# A nanobody against ClpS, edit by edit

The nanobody covered a patch of two loops and the neighbouring helices on ClpS, the ATP-dependent Clp protease adapter protein from Bacteroidales. The patch offered aromatic side chains, methionines, acidic residues and exposed backbone.

Target sequence: MPQYKEQEGTGSKTRVKDEEPDMYDVVMLNDDFTTMDFVVEVLRTVFFHNQPAAERIMLAIHKKGQSVVGTYTLDIAESKQHKAMQMAQAEGFPLRVKVQPHKG

Starting nanobody: QVQLQESGGGLVQAGGSLRLSCAASGSDFSIYVMGWYRQAPGKQRELVAHSNSEGKTYYADSVKGRFTISRDNAKNTVYLQMNSLKPEDTAVYYCNAFNRRPLKTSDQYWGQGTQVTVSS

Modelled complex:
Amino acid sequence: MPQYKEQEGTGSKTRVKDEEPDMYDVVMLNDDFTTMDFVVEVLRTVFFHNQPAAERIMLAIHKKGQSVVGTYTLDIAESKQHKAMQMAQAEGFPLRVKVQPHKG
Amino acid sequence: QVQLQESGGGLVQAGGSLRLSCAASGSDFSIYVMGWYRQAPGKQRELVAHSNSEGKTYYADSVKGRFTISRDNAKNTVYLQMNSLKPEDTAVYYCNAFNRRPLKTSDQYWGQGTQVTVSS
């Protein structure tokens, strides 16, 4: 059993002790073909960022090669990963989105 | 303002080759991602290939190894060399160009299409 510290901000049914919800980062990767407007559209419609936040995240992806676009429980993170990549595939973009454990 | 004009389509036997051309006018497309999409009757339009301003390429899995995209920025022209053609490659092929710029609305342009028909 891992040692852990008291944590806050988990859901209302969260046990305070041993059963923190495992959280996952959704990471969007830069590529040389996907348009900046499309990335902003995905960030707004799939990840629910407002326009200024979506633009900042898009710039971070472009400048740093990737960025976390949201942190969720595994099932939600995978659902959003799938949706984002499905939208990209429909437009012919090679956008990659990965899900990884959040390290907090 | 900006026009894309495809040429080189036609009828070809399976296993044959065709080369499509797309001439761009009205702007300097050296900064654009250029590429090809295709649409068969009753199907959605699908990506075939992209070539970005730095010469990197991306291909749909269905055409990898058979099709080659290339560009001549001096002529504002992009090409699609199609080898080992199959009947399932039959479609209208559309030239596409778009600008991938940070924090700017992307410009996107389409040609009128050229028919490619591959007979068995």

In the starting model, the binder's CDR2 gathered around target F33, its framework met target E91 and G92, and its CDR3 ran along target N30 to D37 and reached the helix carrying M58. Numbering is sequential along each chain and follows no antibody scheme.

All structures and binding outcomes here were predicted, and none was measured. Each round made an edit to the best design so far, called the parent.

## 1. N to S at position 52

Changing N to S at position 52, in CDR2, lowered predicted affinity. The asparagine had rested against target F33, and the shorter serine may have supported that ring less well. The variant could not be placed reliably, so its contacts were unknown.

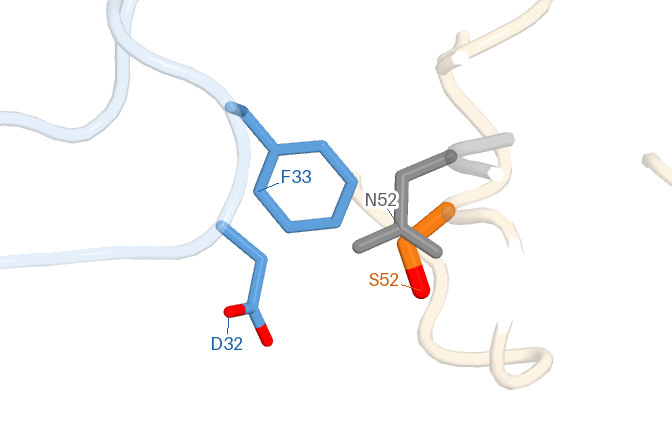
N to S at position 52, with the old side chain in gray, the new one in orange, and target D32 and F33 in blue. These views use one predicted model apiece and draw its polar contacts as dashes; the text follows the consensus of the predictions, so the two can differ.

## 2. S to T at position 106

With S to T at position 106, in CDR3, the design scored level with the parent, which was retained. Threonine kept a hydroxyl and the hydrogen bonding to target D37. Packing against target T35 disappeared, as did that of binder L103 against target E55 and M58, at no evident cost.

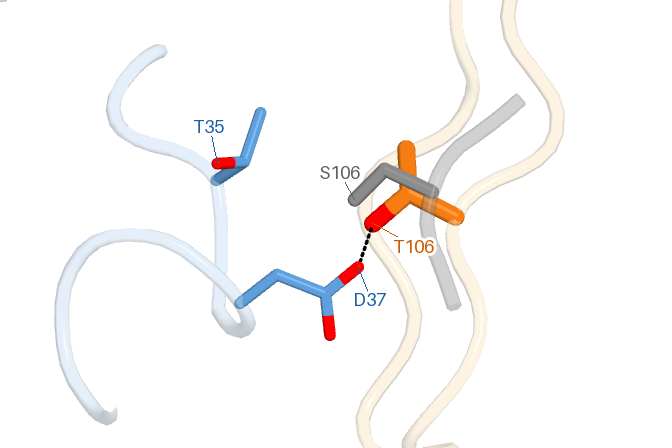
S to T at position 106, beside target T35 and D37.

## 3. F to K at position 98

F to K at position 98, in CDR3, left predicted affinity about unchanged and was not kept. Phenylalanine had touched target F33, T35 and F93. Lysine still reached T35 and F93, its long hydrocarbon stem perhaps standing in for the ring.

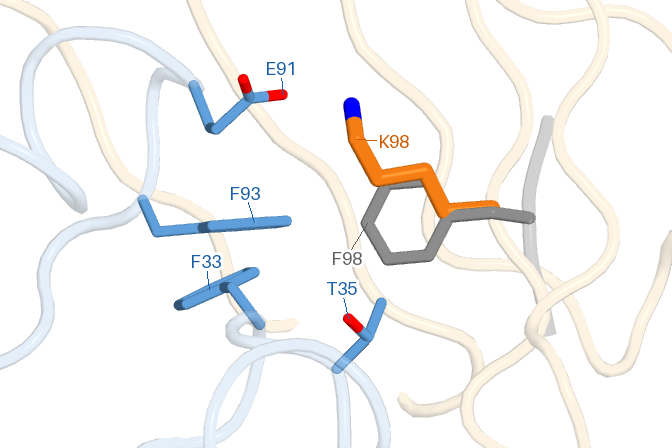
F to K at position 98, with target F33, T35, E91 and F93.

## 4. R to Q at position 100

After R to Q at position 100, in CDR3, the nanobody was predicted to bind far worse. Arginine had hydrogen-bonded to target N30 and the backbone of D31 and T34, while lying against D32, F33 and T34. The variant had no dependable pose, and the shorter, neutral glutamine probably could not span that network.

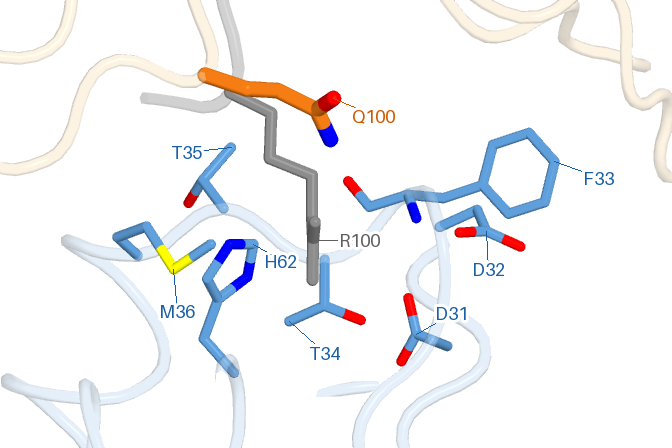
R to Q at position 100, overlaid on the parent's pose, with target D31 through M36 and H62.

## 5. R to Y at position 101

R to Y at position 101, in CDR3, scored above the parent and was carried forward. Arginine had only grazed target M36, whereas tyrosine packed against both M36 and H62. A flat ring suits methionine and histidine neighbours, which plausibly outweighed binder S106 losing its packing on target T35 and its backbone hydrogen bond to D37.

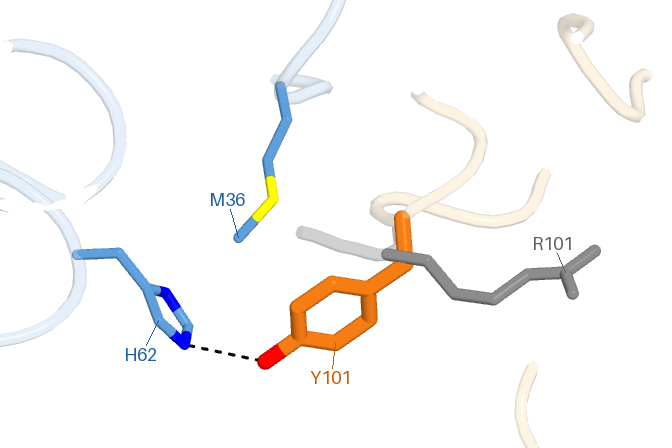
R to Y at position 101, beside target M36 and H62.

## 6. P to E at position 102

Predicted affinity was higher with P to E at position 102, in CDR3, and this variant became the parent. Proline had scarcely met target D37, and glutamate only brushed M36 and D37, so direct contacts did not explain the gain. Binder R100 picked up packing against target T34, possibly because the loop settled differently without proline.

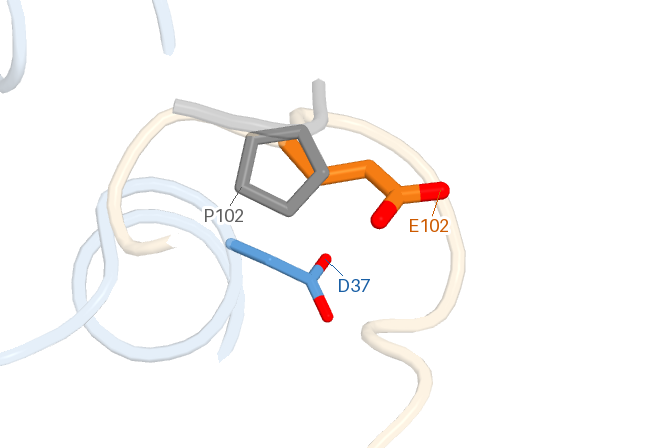
P to E at position 102, near target D37.

## 7. V to I at position 33

V to I at position 33, in the binder's CDR1, scored far below the parent. Valine had sat at the edge of target F33, and isoleucine packed against it. However, binder N52 lost a hydrogen bond to the target D32 backbone, and binder R100 lost its packing on target T34. The added bulk may have crowded these neighbours.

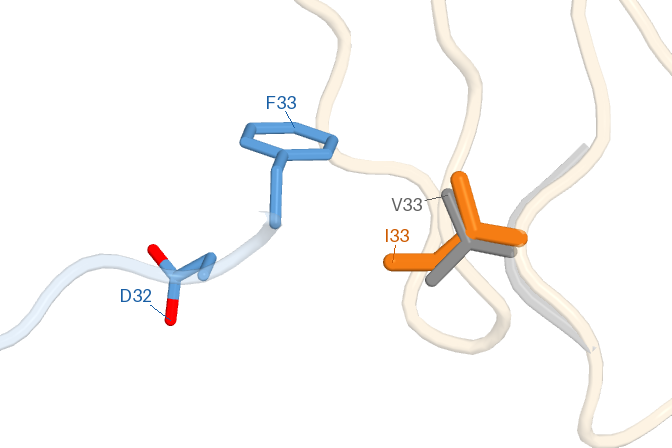
V to I at binder position 33, with target D32 and F33.

## 8. Y to H at position 58

Y to H at position 58, in CDR2, was inferior by the score. Both rings lay against target F33 and P94, but binder H50 lost its hydrogen bond to the target G92 backbone. The smaller ring may have held this corner less firmly.

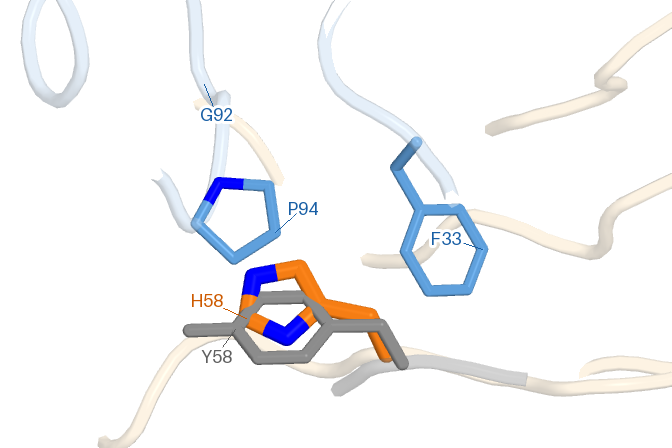
Y to H at position 58, with target F33, G92 and P94.

## 9. S to G at position 51

S to G at position 51, in CDR2, was predicted to bind about as well as the parent and was not adopted. Either residue made only glancing contact with target F33. Binder N52 lost its bond to the target D32 backbone, while binder E54 no longer sat near that residue's like charge, and the effects may have cancelled.

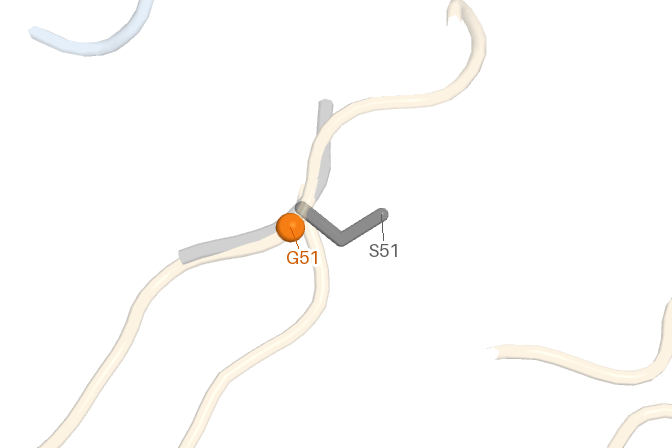
S to G at position 51, with no target residue near enough to draw.

## 10. Y to R at position 101

Y to R at position 101 restored the starting residue, and predicted affinity was far lower. Tyrosine had leaned on target M36, and the arginine variant yielded no trustworthy pose. This supported the preference seen in round 5, now with binder E102 present.

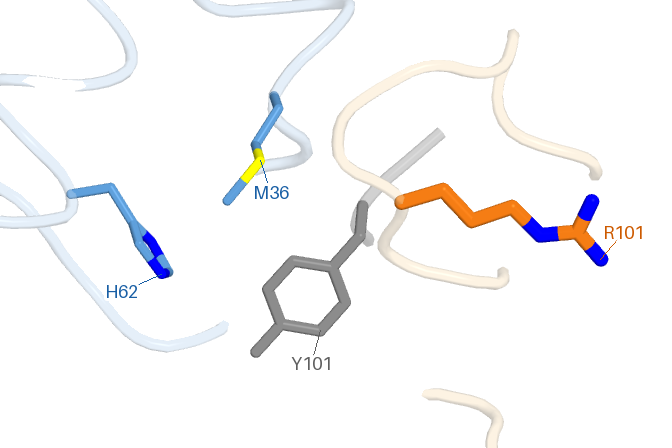
Y to R at position 101, beside target M36 and H62.

## 11. N to R at position 99

The variant with N to R at position 99, in CDR3, scored far below the parent. Asparagine had hardly reached target T35, and the variant's placement was uncertain, so contacts offered no explanation. A long, charged side chain may have disturbed the shape of CDR3.

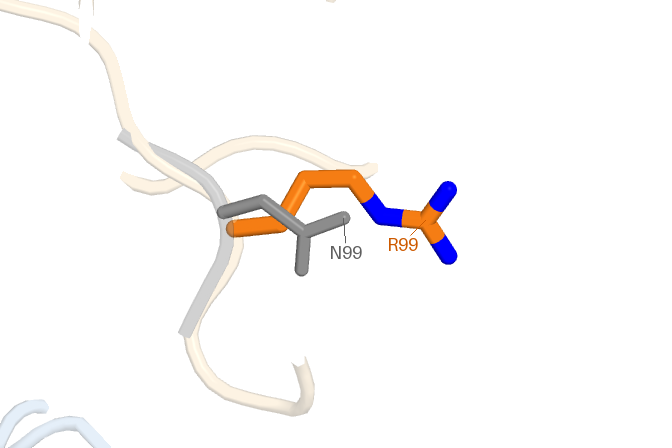
N to R at position 99, with no target residue within drawing range.

## 12. N to S at position 52

N to S at position 52, now made alongside binder Y101 and E102, was again predicted to bind worse. Serine kept the packing against target F33 but lacked asparagine's hydrogen bond to the D32 backbone, probably for want of reach. Binder S106 also lost its bond to target D37.

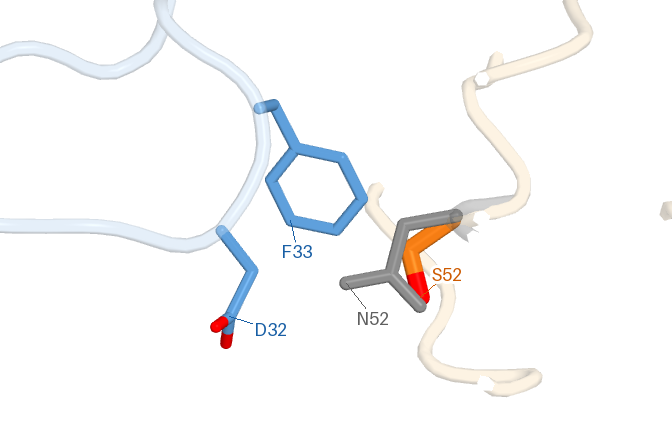
N to S at position 52, with target D32 and F33.

## 13. H to N at position 50

H to N at position 50, in CDR2, was far inferior by the score. Both residues touched target F33, but only histidine hydrogen-bonded to the G92 backbone. Asparagine was apparently too short to bridge the two target loops. The bond from binder S106 to target D37 was lost too.

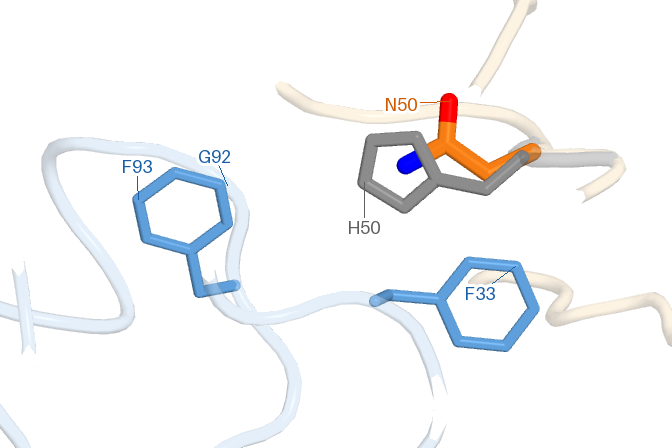
H to N at position 50, with target F33, G92 and F93.

## 14. F to Y at position 98

With F to Y at position 98, the nanobody was predicted to bind better and became the parent. The ring still packed against target T35 and F93, and tyrosine added a hydrogen bond to the F33 backbone. Its hydroxyl likely supplied the gain by engaging the backbone without sacrificing packing.

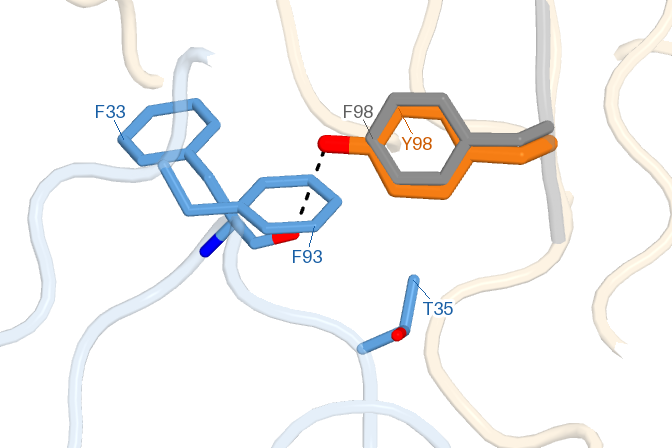
F to Y at position 98, with target F33, T35 and F93.

## 15. Y to L at position 58

Predicted affinity was far lower after Y to L at position 58. Leucine touched target F33 and P94 as tyrosine had, so the contacts did not account for the drop. A branched side chain may fit those rings less well than a flat aromatic face.

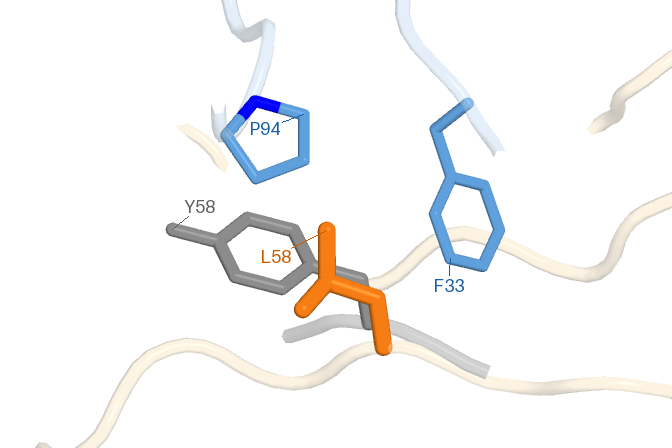
Y to L at position 58, beside target F33 and P94.

## 16. Y to E at position 58

Y to E at position 58 scored below the parent. Contact with target F33 and P94 persisted, and binder V33 gained packing on target F33. As in round 8, binder H50 lost its bond to the target G92 backbone. A carboxylate may also have been ill suited to these nonpolar neighbours.

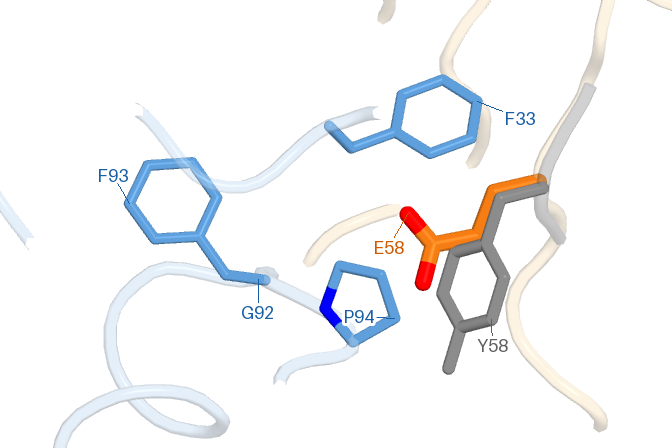
Y to E at position 58, with target F33, G92, F93 and P94.

## 17. T to F at position 57

T to F at position 57, in CDR2, scored about even with the parent, which stayed. Both residues merely skimmed target F33, suggesting that the added ring found little target surface to cover.

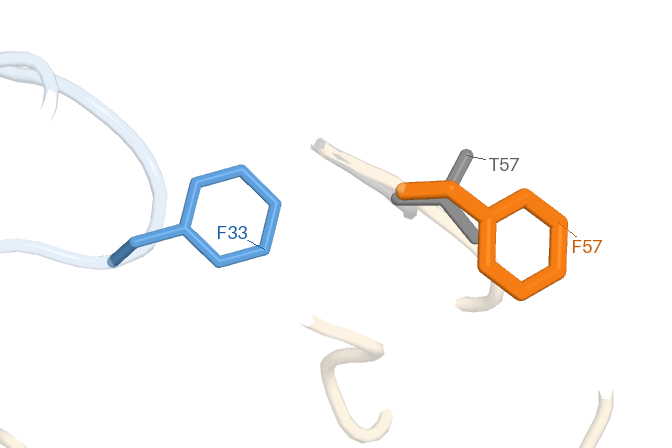
T to F at position 57, near target F33.

## 18. S to K at position 106

S to K at position 106 made no clear difference to predicted affinity and was not kept. Serine had only marginal contact with target D37 in this parent. Lysine packed against it, but no salt bridge appeared despite their opposite charges.

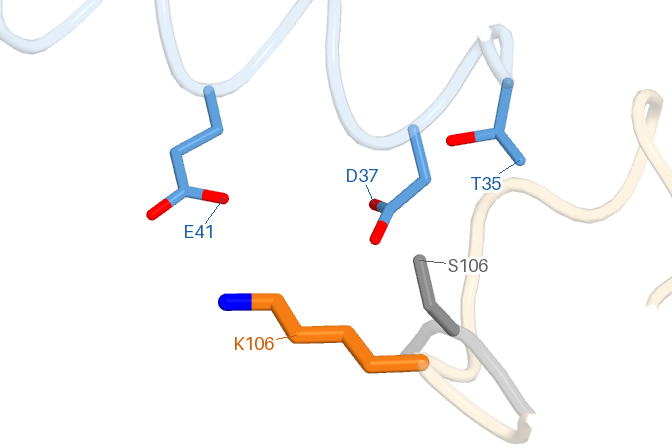
S to K at position 106, with target T35, D37 and E41.

## The final design

The best design came from round 14 and carried R to Y at position 101, P to E at position 102 and F to Y at position 98. It was predicted to bind far better than the start, with moderate confidence in the modelled interface.

Final sequence: QVQLQESGGGLVQAGGSLRLSCAASGSDFSIYVMGWYRQAPGKQRELVAHSNSEGKTYYADSVKGRFTISRDNAKNTVYLQMNSLKPEDTAVYYCNAYNRYELKTSDQYWGQGTQVTVSS

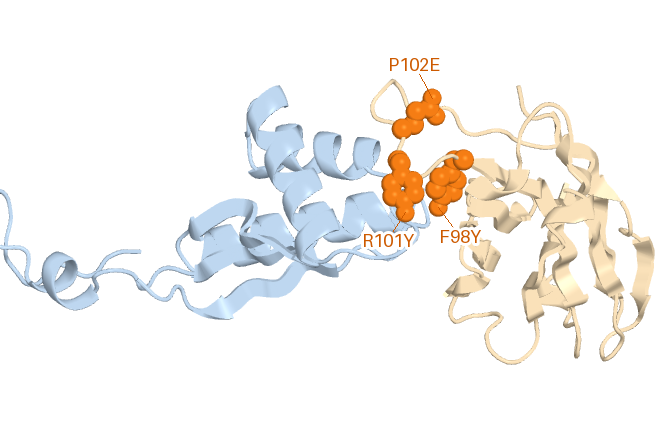
The whole final complex, with the target in pale blue, the binder in pale orange and the side chains that differ from the start as orange spheres.

## What ClpS wants from a binder

The predictions favored surrounding target F33 while hydrogen-bonding to the nearby backbone. On the binder, that meant a long arginine at 100, histidine at 50 to bridge the loops, asparagine at 52, and tyrosine at 98 to combine packing with a hydrogen bond. Tyrosine was also preferred at 58, against target F33 and P94, and at 101, against target M36 and H62. Glutamate outscored proline at 102, perhaps indirectly.

Binder positions 51, 57 and 106 tolerated the edits tried, without benefit. The predictions argued against adding bulk at binder position 33, placing arginine at 99 or 101, and shortening the side chains at 50, 52, 58 or 100.